The target is an HxlR family transcriptional regulator from Actinomycetes.

Target sequence: MATGLTGYDLLAEACPTRQVVYRLGDKWTLLVLYALSQRPHRFRELQRAVEGISQRMLTQTLRGLERDGLVDRAVAPTTPPQVTYSLTALGISLSDVVVRVRVWAYENIERIEIARHSYDAAADSDMQ

Starting minibinder sequence: PTEEEVEANPALAKKYIYRYLYGGDGDDEEMRRTVESYSAEFVEAYLADPEFREFLREFLAAQ

Folding the sequences together gives this model.
């Protein structure tokens, strides 16, 4: 795996760390990681917690997270068997980043909405 | 199908059990085969499970 003189370079097209950034840029990945950071979930519990996610989108998200070693899937030997998703140690370390993203979003959403409103109002005036 | 048709057909019930547990359309071959191998006792246990019944009802209504 090639790196630059100072290590990885996220702005380089071939940098493998882009794969992680692309996954986190997926629409649902941050929300699923946040839900799992609170506790393990069964599939349907996750679907209810992440409002608006479809079964297909959740399946694809969990599979990608499992493939990256961020999420574990465990089959409990109960009657009937149950399946639970939880964060790995690596997934927990990434969830700390997700929590910081959430805090920033909560603290700044009103400011963003004000800016968005000003932008939209200017665009409407230009069209008159 | 109806809930009654699913209850009456173990092979059909297993398709919904797989979706209930894993969410996918069966694109995990190992997990799909595992669920297909479930005993009648396991299938009946899911059909008696209120959480599975709620899932089944909601999923079929959304068809």
């Amino acid at each position: 795996m090639a790196t630059g003189l100072t290590g990885y370079d996220l702005l380089a097209e071939a940098c493998p760390t882009r794969q992680v950034v692309y996954r986190l840029g997926d629409k649902w990945t941050l929300l699923v990681l946040y839900a799992l950071s609170q506790r393990p979930h069964r599939f349907r519990e996750l679907q209810r917690a992440v409002e608006g996610i479809s079964q297909r989108m959740l399946t694809q998200t969990l599979r990608g997270l499992e493939r990256d070693g961020l999420v574990d899937r465990a089959v409990a030997p109960t009657t009937p068997p149950q399946v639970t998703y939880s964060l790995t140690a690596l997934g927990i370390s990434l969830s700390d980043v997700v929590v910081r993203v959430r805090v920033w979003a909560y603290e700044n959403i009103e400011r963003i909405e004000i800016a968005r409103h000003s932008y939209d109002a200017a665009a409407d005036s230009d069209m008159q | 199908p109806t809930e009654e048709e699913v209850e009456a057909n173990p092979a059909l019930a297993k398709k919904y059990i797989y979706r209930y547990l894993y969410g996918g359309d069966g694109d995990d071959e190992e997990m799909r085969r595992t669920v297909e191998s479930y005993s009648a006792e396991f299938v009946e246990a899911y059909l008696a499970d209120p959480e599975f019944r709620e899932f089944l009802r909601e999923f079929l209504a959304a068809q």

Nothing here is measured in a lab: every structure and every outcome is a computed prediction.

Trial 1. Will the target be bound less tightly after F55Q?

Result: Yes, far less tightly, the prediction says. Phe55, in binder helix 5, rests against target Arg44, and with glutamine there the binder cannot be placed with confidence. An aromatic ring probably gives the arginine a broad surface that a flexible, polar amide cannot supply. The starting design remains the template, the best design so far, on which each trial builds.

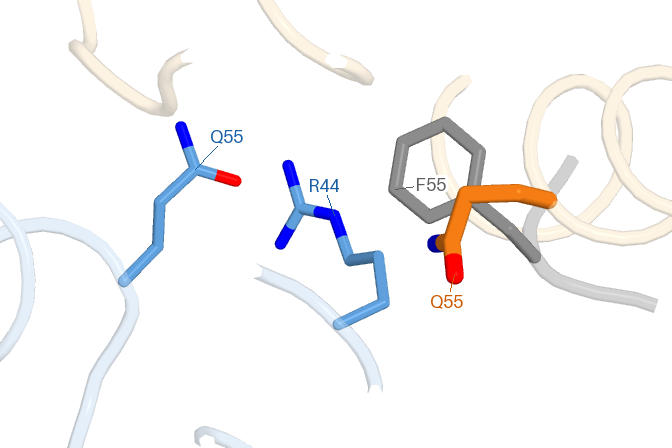
F55Q beside target Arg44 and Gln55, with the old side chain gray, the new one orange and target residues blue. Each close-up shows one of several predicted models, with close polar atoms joined by dashes; the text follows the consensus of the predictions, so the two can differ.

Trial 2. How would you characterise the impact of M31G/E51M on the bound state?

Result: The modelled bound state is greatly destabilised. In the template, Met31 of helix 3 lies against target Arg73, and Glu51 of helix 5 forms a salt bridge with target Arg48. The variant has no dependable pose. Glycine removes a side chain and tends to loosen helices, while methionine removes a charge, so either mutation could be responsible. Neither is kept.

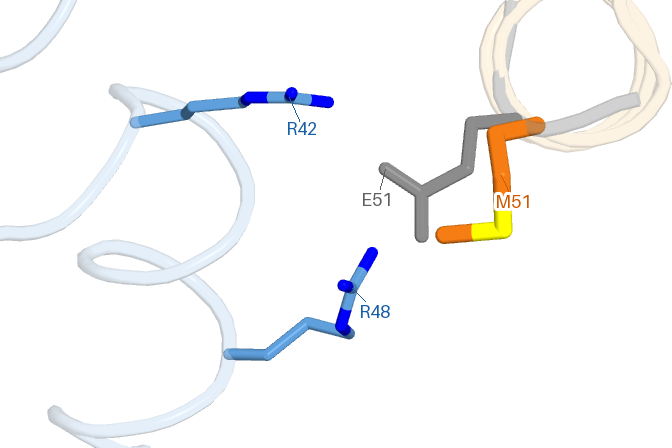
E51M near target Arg42 and Arg48, with the variant overlaid on the template's pose.

Trial 3. Is T34E an upgrade?

Result: Yes, a predicted upgrade. Thr34, in binder helix 3, has no lasting contact with the target, and glutamate only grazes target Val75. Binder Asp28 also loses its salt bridge to target Arg73, so the contacts do not explain the gain. Extra negative charge may simply suit this arginine-rich surface. T34E joins the template.

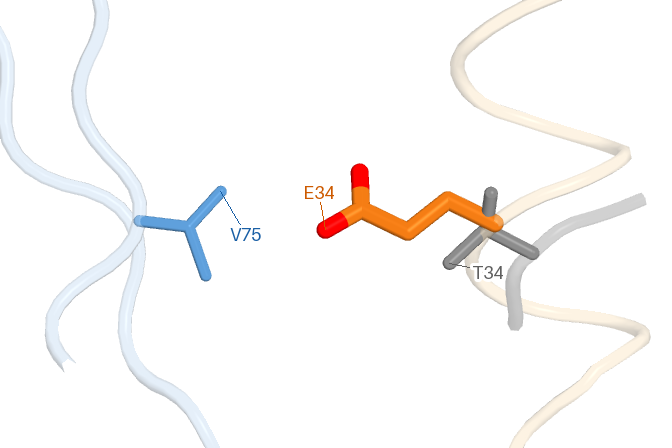
T34E next to target Val75.

Trial 4. Will E34K/E51S loosen the binder's hold on the target?

Result: Yes, a looser hold is expected. Binder Glu34 and Glu51 brush target Val75 and Arg48 respectively, and neither replacement keeps a steady contact, although binder Asp28 regains its bridge to target Arg73. Losing acids and adding a lysine plausibly weakens attraction to a positive surface, but the two effects cannot be separated. The template stands.

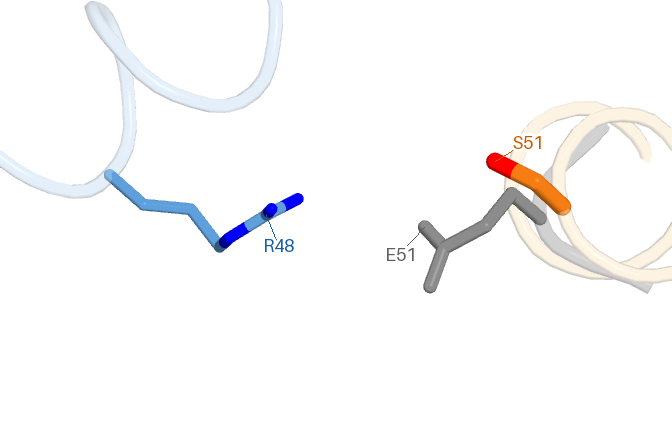
E51S alongside target Arg48.

Trial 5. What does L21M/F55D do to the bound state?

Result: It is strongly destabilised in the prediction. In binder helix 2, methionine sits against target Val83 much as Leu21 does. Binder Asp55 replaces the ring's packing against target Arg44 with a salt bridge, and binder Tyr20 loses its contact with that arginine. This suggests that charge is no substitute for a ring at position 55, though L21M may share the blame. Both mutations are dropped.

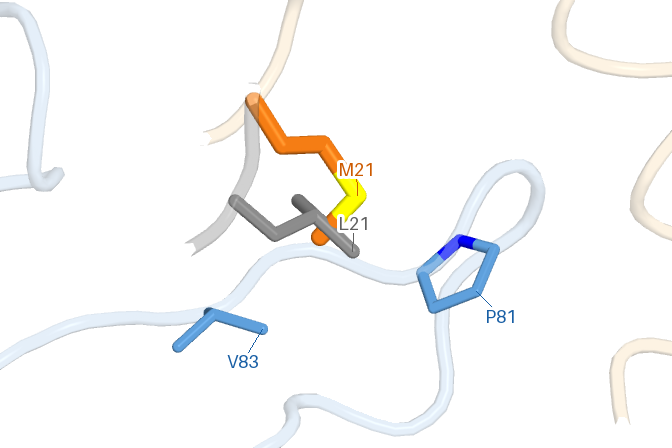
L21M with target Pro81 and Val83.

Trial 6. Does Y38A count as an upgrade?

Result: No, it is computed to be a large downgrade. Tyr38, in a binder loop, leans on Pro81 in a target loop, and the alanine variant finds no convincing placement. Aromatic rings pair well with proline, and a lone methyl group is probably too short to fill that role. The template keeps Tyr38.

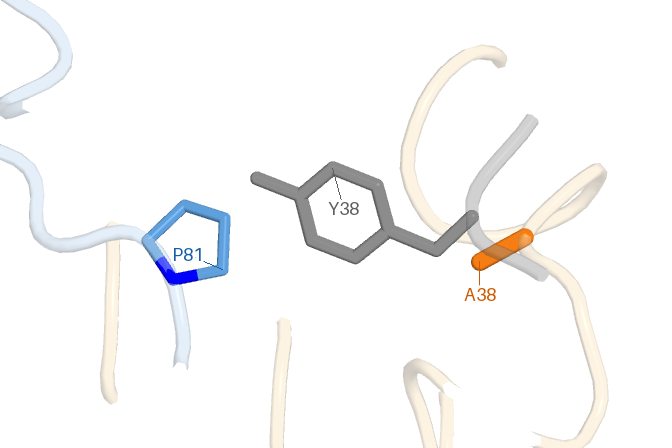
Y38A beside target Pro81.

Trial 7. Will the target be held less tightly after M31L/R32V?

Result: No, it is predicted to be held more tightly. In binder helix 3, Leu31 takes over methionine's packing against target Arg73, while position 32 has no steady target contact before or after. The backbone of binder Gly24 gains a hydrogen bond to target Thr59. The less flexible leucine may help, as may shedding a positive charge, but neither is tested alone. Both enter the template.

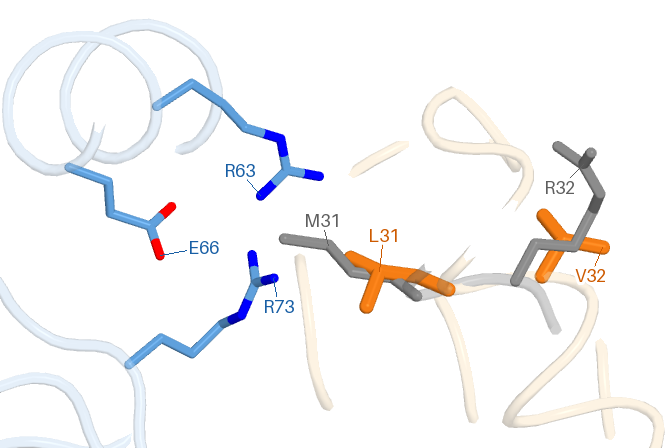
M31L/R32V with target Arg63, Glu66 and Arg73.

Trial 8. How does the bound state respond to Y22W/F42M?

Result: The computed bound state is severely destabilised. In binder helix 2, Trp22 still meets target Arg73 and Val83 but lacks Tyr22's backbone hydrogen bond to target Thr59. In helix 4, Met42 retains Phe42's contact with target Pro81 but not with Thr79.

Binder Gly24, Tyr38 and Glu41 also let go of target Thr59, Pro81 and Thr79 respectively. A bulkier ring at one position, a missing ring at the other, or both, seem to disturb the wider fit. The template is unchanged.

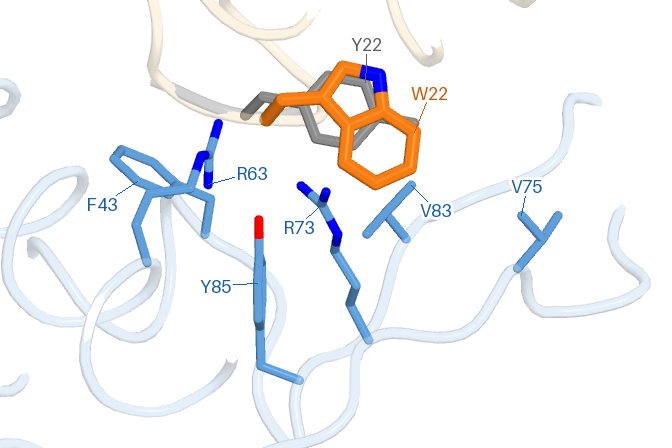
Y22W among target Phe43, Arg63, Arg73, Val75, Val83 and Tyr85.

Trial 9. Is A45S a step up?

Result: No, the prediction puts it a long step down. Ala45, in binder helix 4, nestles against target Thr79 and Pro80, and with serine no reliable complex emerges. Serine adds only a hydroxyl, but this snug spot may leave it without a hydrogen-bond partner, and serine also favors helices less. Ala45 stays.

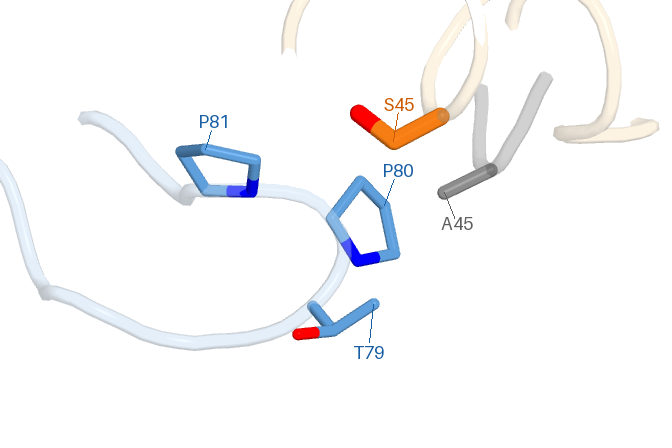
A45S by target Thr79, Pro80 and Pro81.

Trial 10. Will binding be weaker after E51Y/E58Y?

Result: Yes, it is expected to be much weaker. Glu51 and Glu58, in binder helix 5, form salt bridges with target Arg48 and Arg44 respectively, while the variant's placement is uncertain. Bulky, neutral tyrosines cannot make such bridges, which probably matters at one position or both. The template retains its glutamates.

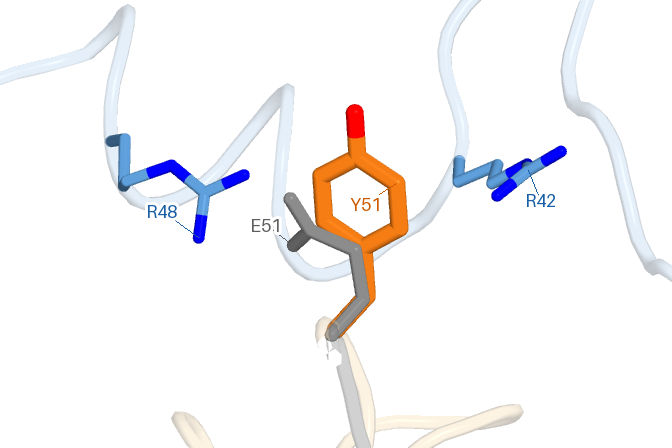
E51Y near target Arg42 and Arg48, with the variant superimposed on the template's pose.

Trial 11. How would you describe the effect of E51D on the bound state?

Result: The modelled bound state is about as stable as before. Binder Asp51 keeps the salt bridge to target Arg48 and also reaches target Arg44, as does binder Glu54. Either acid apparently serves here, and extra bridges may add little when water competes for the charges. The template keeps Glu51.

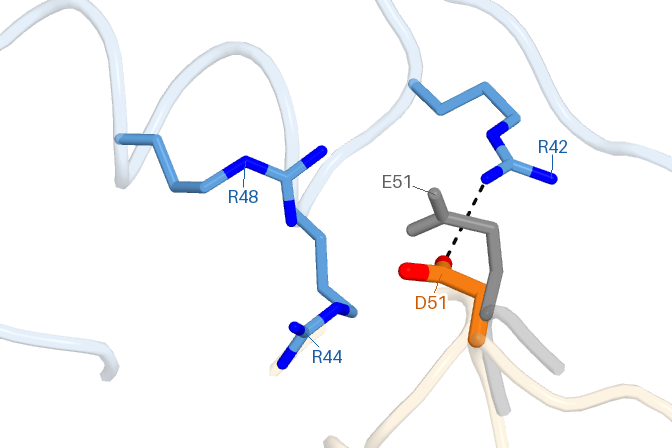
E51D with target Arg42, Arg44 and Arg48.

Trial 12. Is Y22E/F55E an upgrade?

Result: No, a steep predicted downgrade. Binder Tyr22 lies against target Arg73 and Val83, its backbone bonded to target Thr59, and binder Phe55 covers target Arg44. With glutamates in their place, no trustworthy pose remains. Although the mutations are not separated, the outcome fits the idea that these positions need shape and surface more than opposite charge. Neither is adopted.

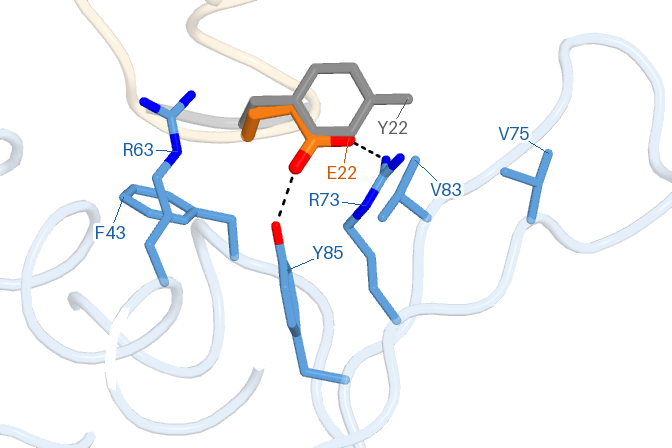
Y22E amid target Phe43, Arg63, Arg73, Val75, Val83 and Tyr85.

Trial 13. Will the target be bound less tightly with D27E/E34R?

Result: Yes, far less tightly, as modelled. Asp27, in a binder loop, bridges to target Arg63, and binder Glu34 skims target Val75. The variant cannot be positioned reliably. Glu27 keeps the charge but may be too long, while Arg34 may be repelled by the target's arginines, in line with the earlier lysine variant. The template stays as it is.

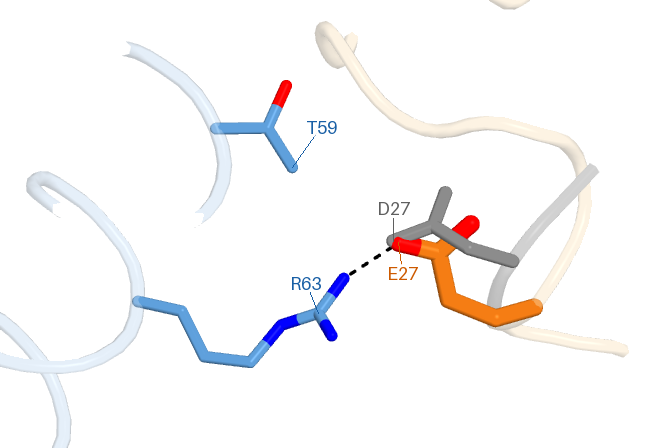
D27E beside target Thr59 and Arg63.

Trial 14. What is the impact of L21Y/L31V on the bound state?

Result: It is predicted to be heavily destabilised. Binder Leu21 and Leu31 press against target Val83 and Arg73 respectively, and the variant has no well-defined binding mode. Tyrosine may crowd the first site, or the shorter, beta-branched valine may fall short at the second and strain helix 3. Both leucines remain.

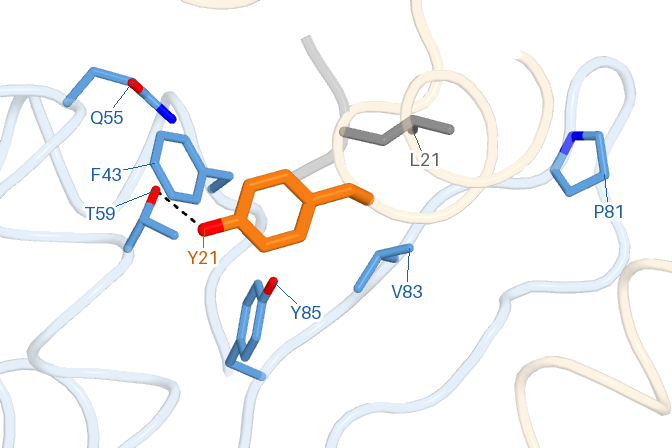
L21Y with target Phe43, Gln55, Thr59, Pro81, Val83 and Tyr85.

Trial 15. Does G23N/F59W amount to an upgrade?

Result: No, a major downgrade in the prediction. Gly23, in a binder loop, lightly touches target Phe43, Gln55 and Thr59, and Phe59 in binder helix 5 just reaches target Gln55. The variant yields no credible pose. Both mutations add bulk near the same target glutamine, and the loop may need glycine's backbone freedom, so the cause is unresolved. Neither is carried forward.

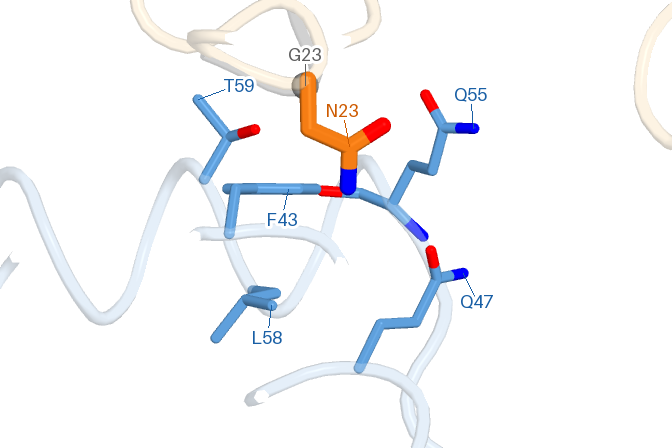
G23N overlaid on the template's pose, with target Phe43, Gln47, Gln55, Leu58 and Thr59.

Trial 16. Will E51D/F59Q weaken the grip on the target?

Result: No, the computed grip is tighter. Binder Gln59 turns phenylalanine's glancing contact with target Gln55 into a hydrogen bond. Binder Asp51 again bridges to target Arg44 and Arg48, and binder Glu54 to Arg44, while the backbone bond of binder Tyr22 moves from target Thr59 to Arg63.

Because E51D alone makes little difference to this same template, the gain points to F59Q, possibly with Asp51's help. An amide likely suits the target's glutamine better than a nonpolar ring does. Both mutations join the template.

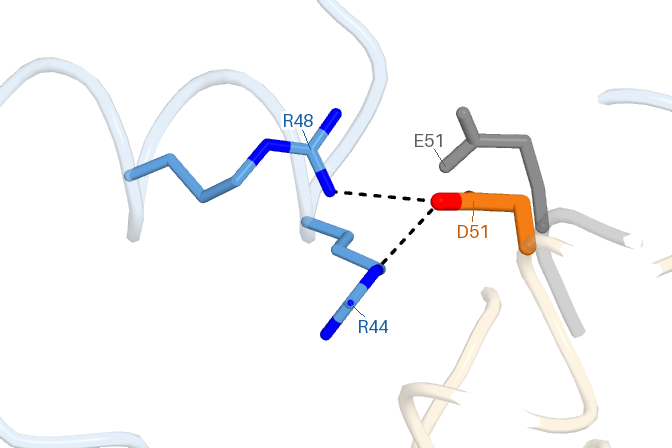
E51D next to target Arg44 and Arg48.

Trial 17. How does Y22R/E54Y affect the bound state?

Result: The predicted bound state is greatly destabilised, and the binder sits differently. Binder Arg22 merely grazes target Arg73, giving up tyrosine's packing against target Arg73 and Val83 and its backbone bond to Arg63. Binder Tyr54 trades glutamate's bridge to target Arg44 for contact with target Phe43 and Gln55 and a hydrogen bond to Thr59. Charge repulsion, the lost ring or the lost acid could drive the shift. The template is retained.

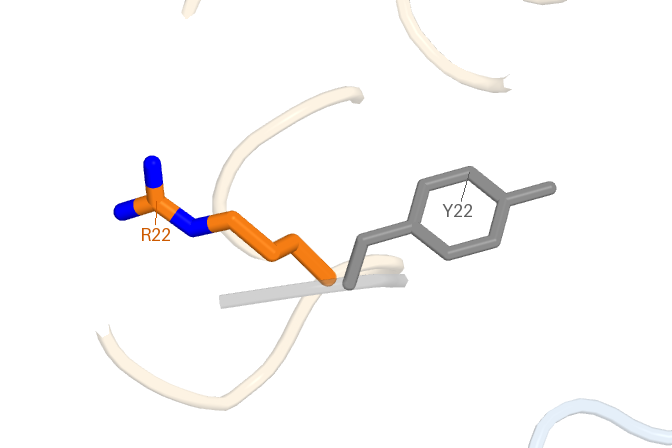
Y22R with the old binder laid onto the new pose, and no target residue near enough to draw.

The best design overall comes from trial 16. It carries M31L/R32V/T34E/E51D/F59Q and is predicted to bind far better than the start.

Final sequence: PTEEEVEANPALAKKYIYRYLYGGDGDDEELVREVESYSAEFVEAYLADPDFREFLREQLAAQ

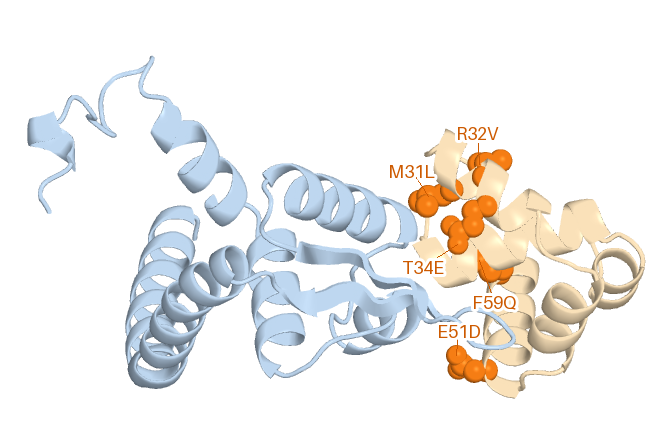
The whole final complex, with the target pale blue, the binder pale orange and side chains that differ from the start as orange spheres.

What does this target want from a binder? The predictions favor close aromatic and aliphatic packing, supported by acids. Binder Tyr38, Phe42 and Tyr46, together with the small, nonpolar Ala45, cover the target loop from Thr79 to Pro81. Binder Leu21, Tyr22 and Leu31 cover target Val83 and Arg73, while binder Tyr20 and Phe55 meet target Arg44. Single mutations make the clearest case for keeping Tyr38, Ala45 and Phe55; the rest is inferred from paired mutations or contacts alone.

Around this packing, the predictions favor acids at binder positions 27, 51, 54 and 58, facing target Arg63, Arg48 and Arg44, plus glutamate at 34. They also favor glutamine at binder position 59 as a partner for target Gln55, and the best design keeps Gly23 and Gly24, whose backbones bond to target Thr59. They disfavor added positive charge, the loss of acids, swapping interface rings for small or charged side chains even opposite an arginine, and a hydroxyl at binder position 45. Extra bulk at binder positions 21 to 23 also looks risky, though it is only ever tried alongside other mutations.